# Designing a minibinder against a HicB-like antitoxin

The target is a HicB-like antitoxin domain-containing protein from Methylomicrobium.

Target sequence: MKYVAIIEPTNKGFSAYSPDIPGYIAKGVTEESAKDALKEAISYHIEKLREVGLDIPRSYCRAETIDIAT

Starting binder: SEDAELAARTFDRLLEAFKDIRETGEVSSEDFDLMRKMVELLRRVRAGGLEREFRYYSRFFEKLAITPEMKEIYRQVQ

Co-folded model of the target and the binder:
């Protein structure tokens, strides 16, 4: 299963979150470590949802670039 | 948001509590206190304009409210 991850630079490194799973913001010194931390947090959350029989959140957000005339 | 992050962590604690409730059939006073904390967090999240976070967590919280006491706590989010 795949979710969009948004990675943002911060003063101390990077943060990562997914718009499909709100409230999970992970941090890391590198983009990769922030993304890996997000993956672990989301995996834990989904595992807990599954254990209590709740539906897994759908992956429906998409990220695209758009060209802006300048 | 700090409120959204706290809501996510508190919700994960609620999921663990509900797993235990299903196994034992018992709801403790600590479980009810955790539910009340979640309601407070959801109100703060909504008041802060975090609609996506509010909708995500409140939808699951409704499905977890299986006793009359739990349903009454959930109504306080409405």
């Amino acid at each position: 299963m795949k979710y969009v991850a948004i990675i943002e630079p911060t003063n101390k490194g990077f943060s990562a979150y997914s718009p499909d799973i709100p409230g999970y913001i992970a941090k890391g010194v590198t983009e990769e470590s922030a993304k890996d931390a997000l993956k672990e947090a989301i995996s834990y959350h989904i595992e807990k949802l599954r254990e209590v029989g709740l539906d897994i959140p759908r992956s429906y957000c998409r990220a695209e670039t758009i060209d802006i005339a300048t | 948001s700090e409120d959204a992050e706290l809501a996510a962590r508190t919700f994960d604690r609620l999921l663990e509590a509900f797993k235990d409730i299903r196994e034992t059939g018992e709801v403790s006073s600590e479980d009810f206190d955790l539910m009340r904390k979640m309601v407070e967090l959801l109100r703060r999240v909504r008041a802060g304009g975090l609609e996506r976070e509010f909708r995500y967590y409140s939808r699951f919280f409704e499905k977890l409210a299986i006793t009359p006491e739990m349903k009454e706590i959930y109504r306080q989010v409405q």

Every structure and outcome here is a computed prediction, not a laboratory measurement.

## Candidate 1: A4->S, L15->F

In the binder's first helix, A4 grazes target G23, and L15 rests against target K48 and L49. With these replacements, the binder is predicted to hold the target less firmly, so the starting design remains the parent.

S4 still grazes target G23. F15 reaches target V52 as well, but binder D12 loses its hydrogen bond to target H45. The ring may be too bulky here, though its effect is not isolated.

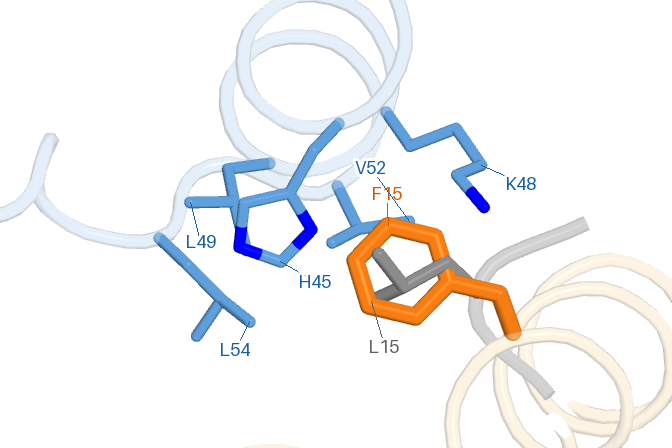
L15->F near target K48, L49 and V52, with the old side chain gray, the new one orange and target residues blue. Throughout, dashed lines are the polar contacts of just the one model drawn; a bond that most other predictions lack is treated as absent in the text.

## Candidate 2: K19->N, R22->F

Further along helix 1, K19 forms a salt bridge with target E51, and R22 hydrogen-bonds to the backbone of target V52. The predicted effect on binding is strongly unfavorable, and the parent stays.

The variant has no reliable placement on the target. Asparagine lacks the charge for the bridge and phenylalanine cannot donate the hydrogen bond, so either loss could matter.

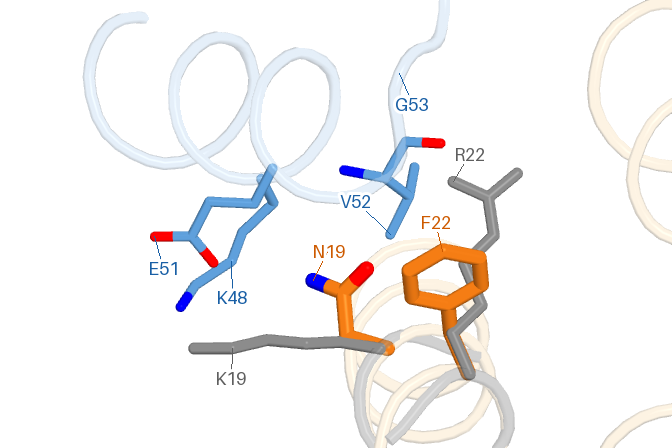
R22->F and K19->N, laid onto the parent's pose near target K48, E51 and V52.

## Candidate 3: L15->I, S29->P

L15 contacts target K48 and L49, while S29 in helix 2 has no lasting contact with the target. This variant is predicted to bind more tightly and becomes the parent.

I15 trades target L49 for V52, which binder K19 and L64 now also touch. Binder D12 again loses its bond to target H45, so that loss alone does not explain candidate 1. Isoleucine's branched shape may fit better, or P29, still off the interface, may stiffen the start of its helix.

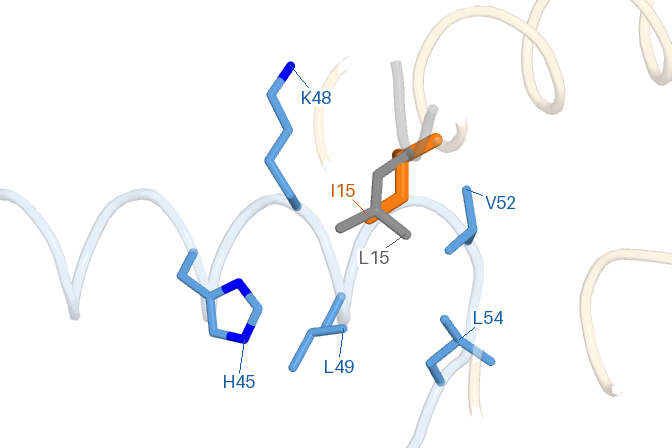
L15->I beside target K48, L49 and V52.

## Candidate 4: R22->Q, K63->Q

R22 now hydrogen-bonds to the backbone of target E51. K63, in helix 3, lies against target L54 and pairs with target D55. The predicted result is a loss of binding, and neither replacement is kept.

Q22 only brushes target V52, and Q63 keeps target L54 without the salt bridge. Shorter, neutral side chains probably serve these edge positions less well.

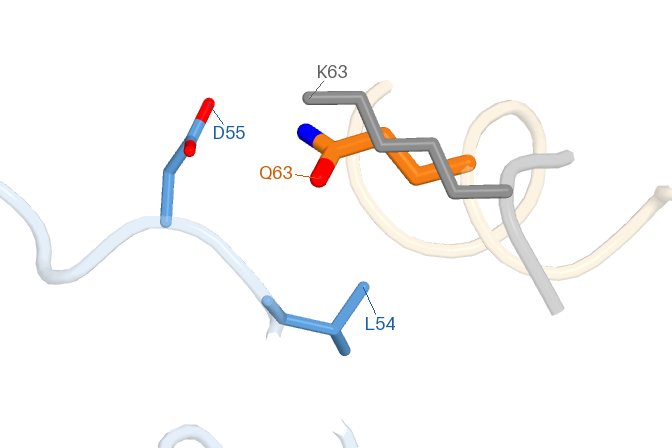
K63->Q beside target L54 and D55.

## Candidate 5: I15->F, R52->N

I15 sits against target K48 and V52. R52, in helix 3, hydrogen-bonds to target Y60 and the backbone of target P19. The replacements are predicted to make binding far worse, so the parent stands.

N52 loses touch with the target. F15 adds target L49 and L54, but binder F11 loses target H45 and L49. The new ring may crowd its neighbor while asparagine falls short of the target loop.

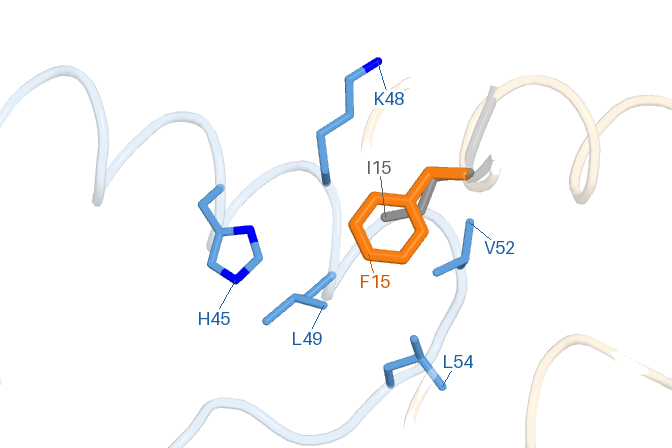
I15->F among target H45, K48, L49, V52 and L54.

## Candidate 6: E5->Q, K63->L

E5, early in helix 1, leans on target I25, and K63 contacts target L54 and D55. The predicted verdict is sharply reduced binding, and the parent is retained.

Q5 keeps target I25 and adds G23. L63 keeps target L54 but cannot form a salt bridge. Removing these charges may hurt, although the contacts hardly explain so large a drop.

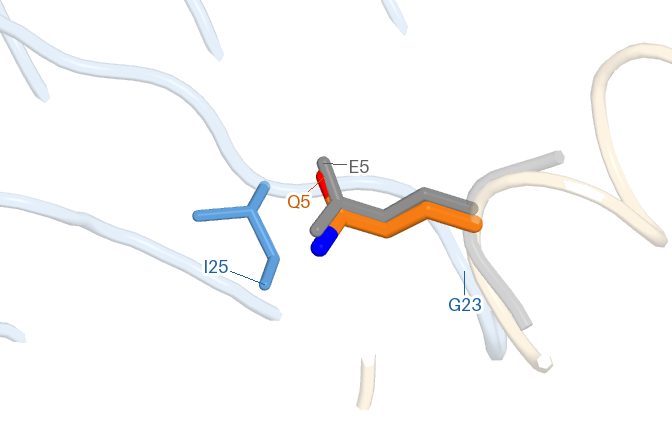
E5->Q beside target G23 and I25.

## Candidate 7: F18->K, F60->Q, Q76->E

F18 in helix 1 touches target V52, F60 in helix 3 covers target L49 and L54, and Q76 in helix 4 is off the interface. The binder is predicted to hold the target about as firmly as before, so the parent is unchanged.

K18 and Q60 only skim those hydrophobic residues, and binder F11 shifts from target L49 to L54. Neither replaced ring seems indispensable, though opposing effects could cancel.

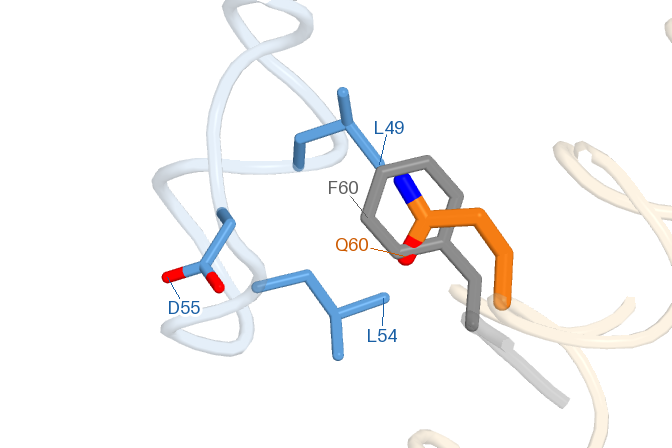
F60->Q near target L49, L54 and D55.

## Candidate 8: F18->I, E23->K, Y57->L

F18 touches target V52, while E23 has no target partner. Y57, in helix 3, rests on target P22 and hydrogen-bonds to its backbone. The predicted effect is favorable, and all three replacements enter the parent.

I18 and K23 make no stable target contact, and L57 merely grazes target Y24. However, the backbone of binder A8 gains a hydrogen bond to target Y24, and binder D12 settles against target Y24 and Y44. Removing bulky rings may let helix 1 seat more closely, but no single replacement can be credited.

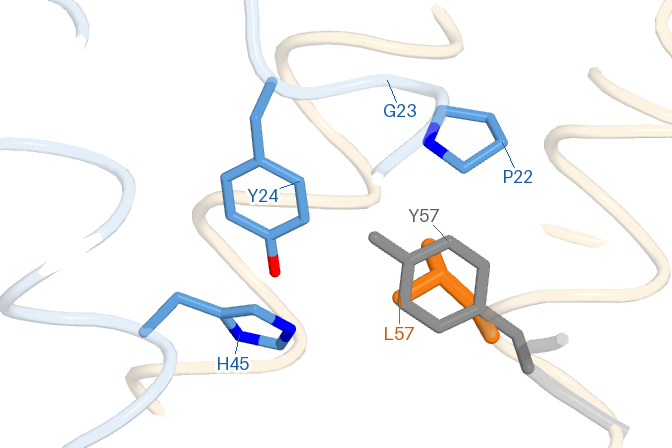
Y57->L near target P22, G23 and Y24.

## Candidate 9: A8->W, D12->N, E53->S

A8 nestles against target Y24, and D12 hydrogen-bonds to target Y24 and H45. E53, in helix 3, contacts target P22. This variant is predicted to bind far less tightly and is dropped.

W8 spreads over target I21, G23, Y24 and H45, and S53 bonds to the backbone of target G23. N12, however, loses the aspartate's hydrogen bonds, and binder E5 leaves target I25. Tryptophan may wedge helix 1 away from a site that suits a small residue.

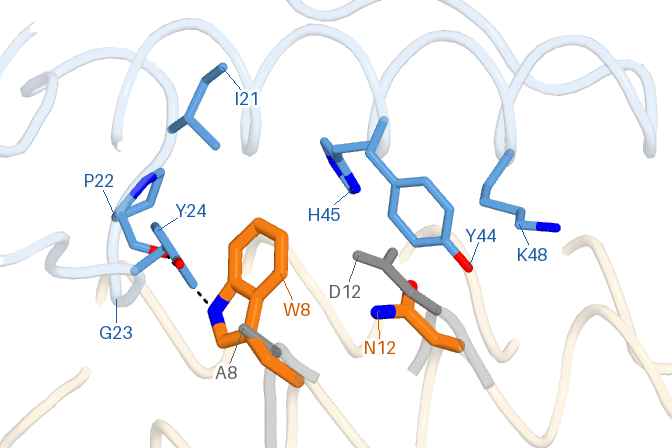
A8->W and D12->N near target G23, Y24, Y44 and H45.

## Candidate 10: I18->F, V45->I, Q76->E

None of these binder residues, in helices 1, 2 and 4 respectively, has a persistent target contact. The prediction is a large loss of binding, so the parent stays.

F18 regains target V52, binder D12 lies less snugly against target H45, and I45 and E76 remain off the interface. The contacts explain little, and altered packing within the binder is one possibility.

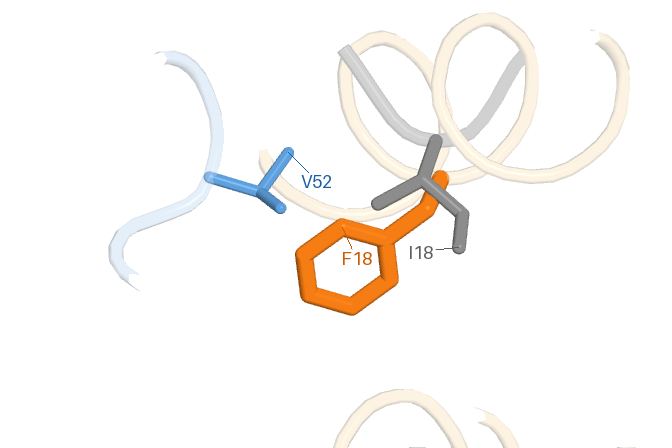
I18->F beside target V52.

## Candidate 11: M35->L, F60->I

M35 in helix 2 does not engage the target, whereas F60 covers target L49 and L54. The pair is predicted to make binding much worse and is not kept.

L35 stays off the interface, and I60 retains only target L49. Binder F11 also loses target H45 and L49, suggesting that the replacements disturb how helix 1 sits.

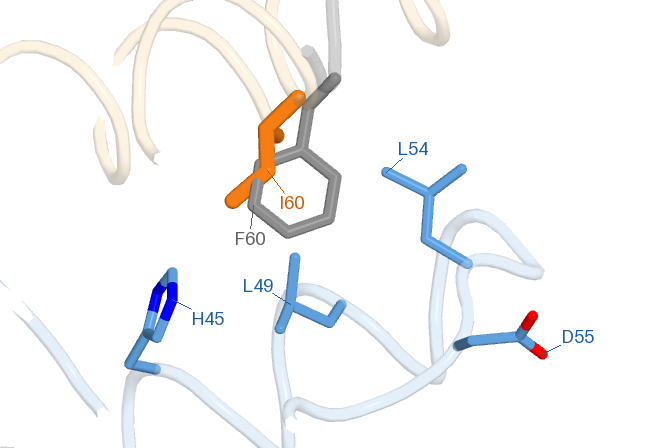
F60->I near target H45, L49 and L54.

## Candidate 12: E5->L, F60->H, L64->V

E5 touches target I25, F60 touches target L49 and L54, and L64 in helix 3 touches target V52 and L54. The predicted verdict is reduced binding, leaving the parent in place.

L5 only skims the target, H60 loses target L54, and both V64 and binder K19 lose target V52. Thinner coverage of this hydrophobic patch may contribute.

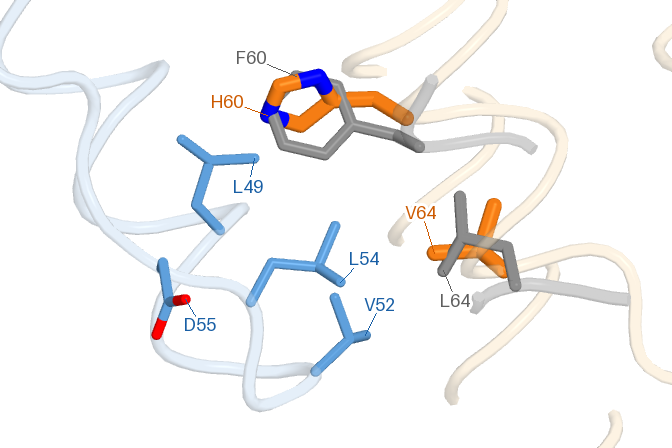
F60->H and L64->V near target L49, V52 and L54.

## Candidate 13: A4->I, E53->D, L64->N

A4 grazes target G23, E53 rests on target P22, and L64 meets target V52 and L54. With these replacements, the binder is predicted to hold the target far less firmly, and the parent stands.

No dependable binding arrangement emerges. Asparagine is a poor match for hydrophobic partners, and both it and aspartate are weak helix formers, but the cause is unresolved.

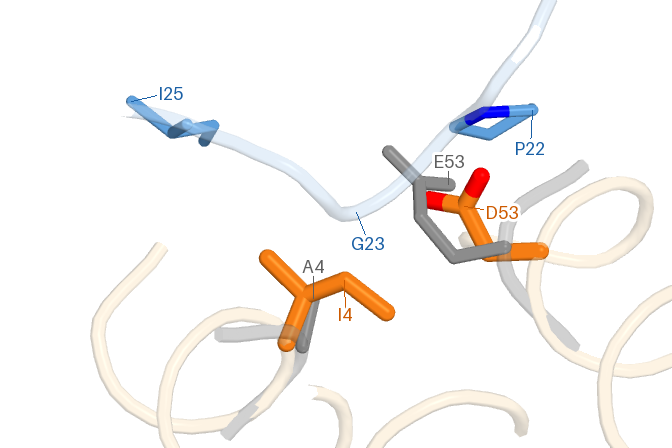
E53->D and A4->I, laid onto the parent's pose near target P22, G23 and I25.

## Candidate 14: F11->L, K63->R

F11, in helix 1, lies against target H45 and L49, while K63 contacts target L54 and D55. The predicted effect is unfavorable, so neither replacement is carried forward.

L11 only brushes target Y24 and H45. R63 keeps target L54 but loses the salt bridge despite its positive charge. Either change could be responsible.

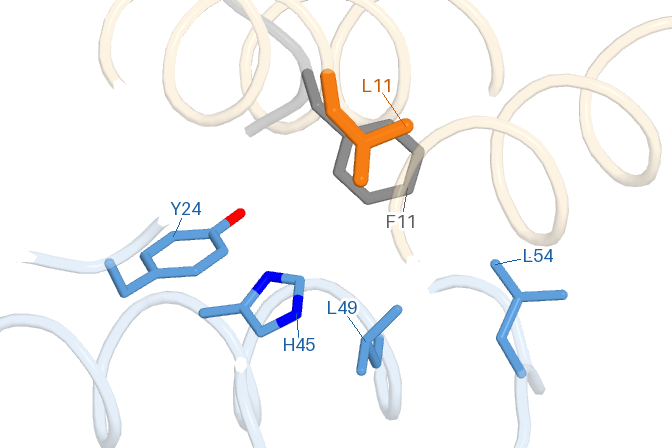
F11->L near target Y24, H45 and L49.

## Candidate 15: E5->Q, L6->R

E5 leans on target I25, and its neighbor L6 has no regular target contact. This variant is predicted to bind less tightly, and the parent remains.

Both positions keep their contact pattern, so contacts do not explain the result. Both replacements make this end of the binder more positive, which may be unwelcome near target K27.

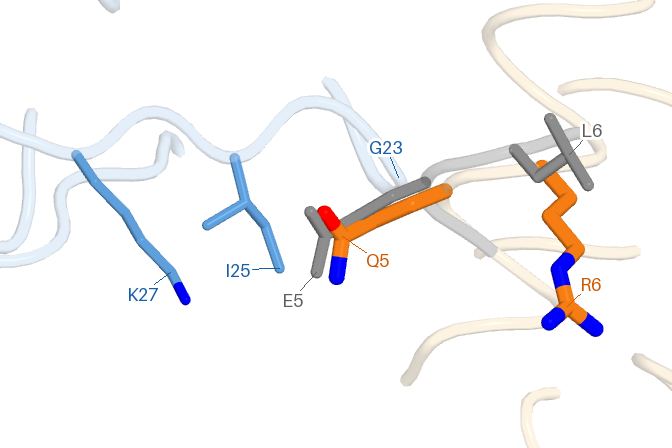
E5->Q and L6->R near target G23, I25 and K27.

## Candidate 16: F11->H, I18->L

F11 contacts target H45 and L49, and I18 stands clear of the target. The prediction is a large loss of binding, and the candidate is set aside.

H11 hydrogen-bonds to target Y24 and L18 reaches target V52, but binder L64 loses target L54. A polar ring at position 11 may suit its largely hydrophobic surroundings poorly.

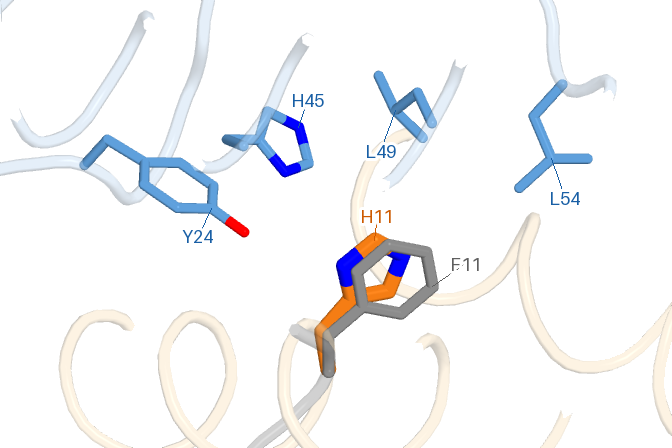
F11->H near target Y24, H45 and L49.

## Candidate 17: F11->L, F60->I

Both binder rings meet target L49, with F11 also touching target H45 and F60 touching target L54. Together the replacements are predicted to improve binding, and this candidate becomes the parent.

L11 lightly touches target Y24 and H45, I60 keeps target L49, and binder L64 loses target L54. Shrinking contacts do not explain a gain. Each replacement previously appeared in a losing candidate, so the two smaller side chains may fit best together, or their earlier partners, K63->R and M35->L, may have caused those losses.

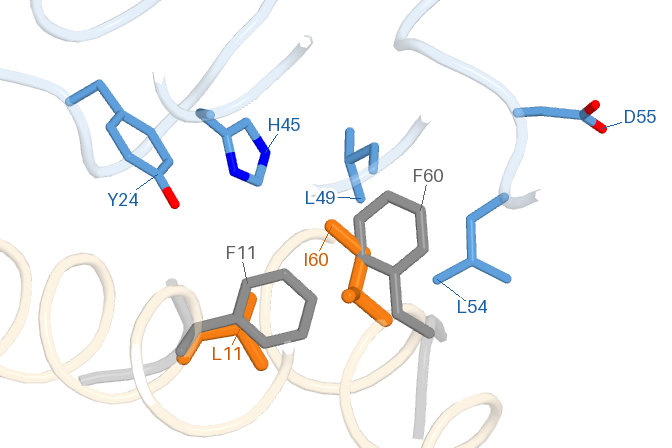
F60->I and F11->L near target Y24, H45, L49 and L54.

## Candidate 18: E5->M, L57->I

E5 rests on target I25, and L57 grazes target P22 and Y24. The predicted verdict is essentially unchanged binding, so the parent is kept.

M5 preserves the contact with target I25, and I57 still grazes target P22. A negative charge at position 5 is apparently not essential, perhaps because methionine offers a similarly long, unbranched chain.

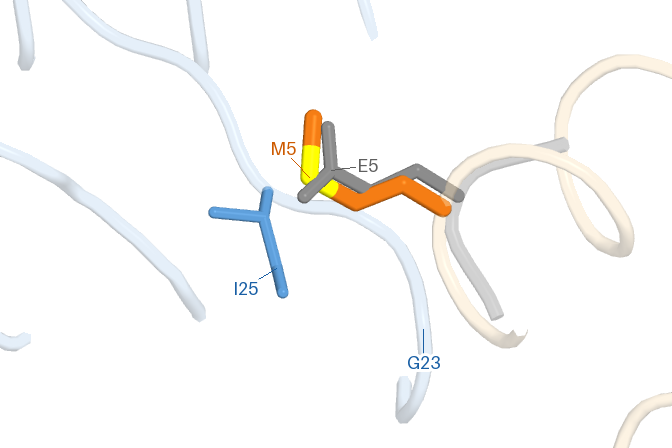
E5->M beside target G23 and I25.

## Candidate 19: E5->I, I15->E, L57->K

E5 touches target I25, I15 touches target K48 and V52, and L57 lies just within reach of target P22 and Y24. The binder is predicted to hold the target far less firmly, and the parent stays.

The variant cannot be placed on the target with confidence. Burying charges at positions 15 and 57 could be costly, though the three replacements are not separated.

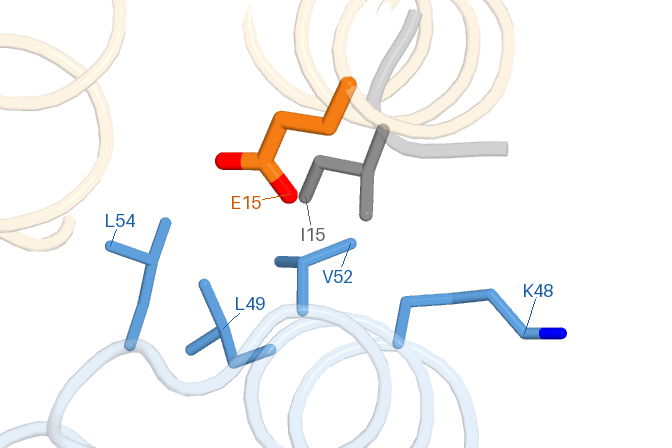
I15->E, laid onto the parent's pose near target K48, L49 and V52.

## The resulting design

Candidate 17 is the best overall, with a confidently modelled interface and far better predicted binding than the start. It carries F11->L, L15->I, F18->I, E23->K, S29->P, Y57->L and F60->I.

Final binder: SEDAELAARTLDRLIEAIKDIRKTGEVSPEDFDLMRKMVELLRRVRAGGLEREFRYLSRIFEKLAITPEMKEIYRQVQ

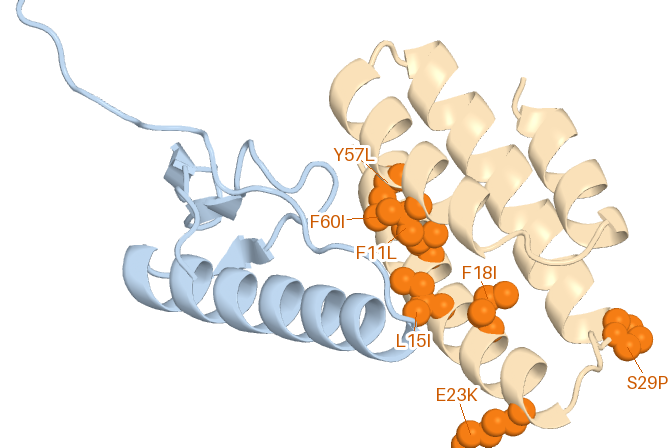
The whole final complex, with the target pale blue, the binder pale orange and the side chains that differ from the start as orange spheres.

## What this target wants from a binder

Binder helices 1 and 3 carry the interface. Because replacements came in groups, the preferences at individual positions are inferences.

In helix 1, the predictions favor a long side chain at position 5 against target I25, a small A8 against target Y24, and D12 bonding to target Y24 and H45. I15 fits against target K48 and V52. Around it, binder E16 and K19 pair with target K48 and E51 respectively, and R22 reaches the target backbone.

In helix 3, the favored design keeps R52, E53 and Y56 around target P22, with R52 bonding to the backbone of target P19 and Y56 to target H45. I60 meets target L49, and K63 lies along target L54. Medium-sized aliphatic residues are favored over rings at binder positions 11 and 60 as a pair, and at 18 and 57.

The predictions argue against bulk at binder position 8, a ring or negative charge at 15, histidine at 11, shortening R22, R52 or L64, and replacing K63. Overall, they favor side chains that let both helices seat together, even at the price of some individual contacts.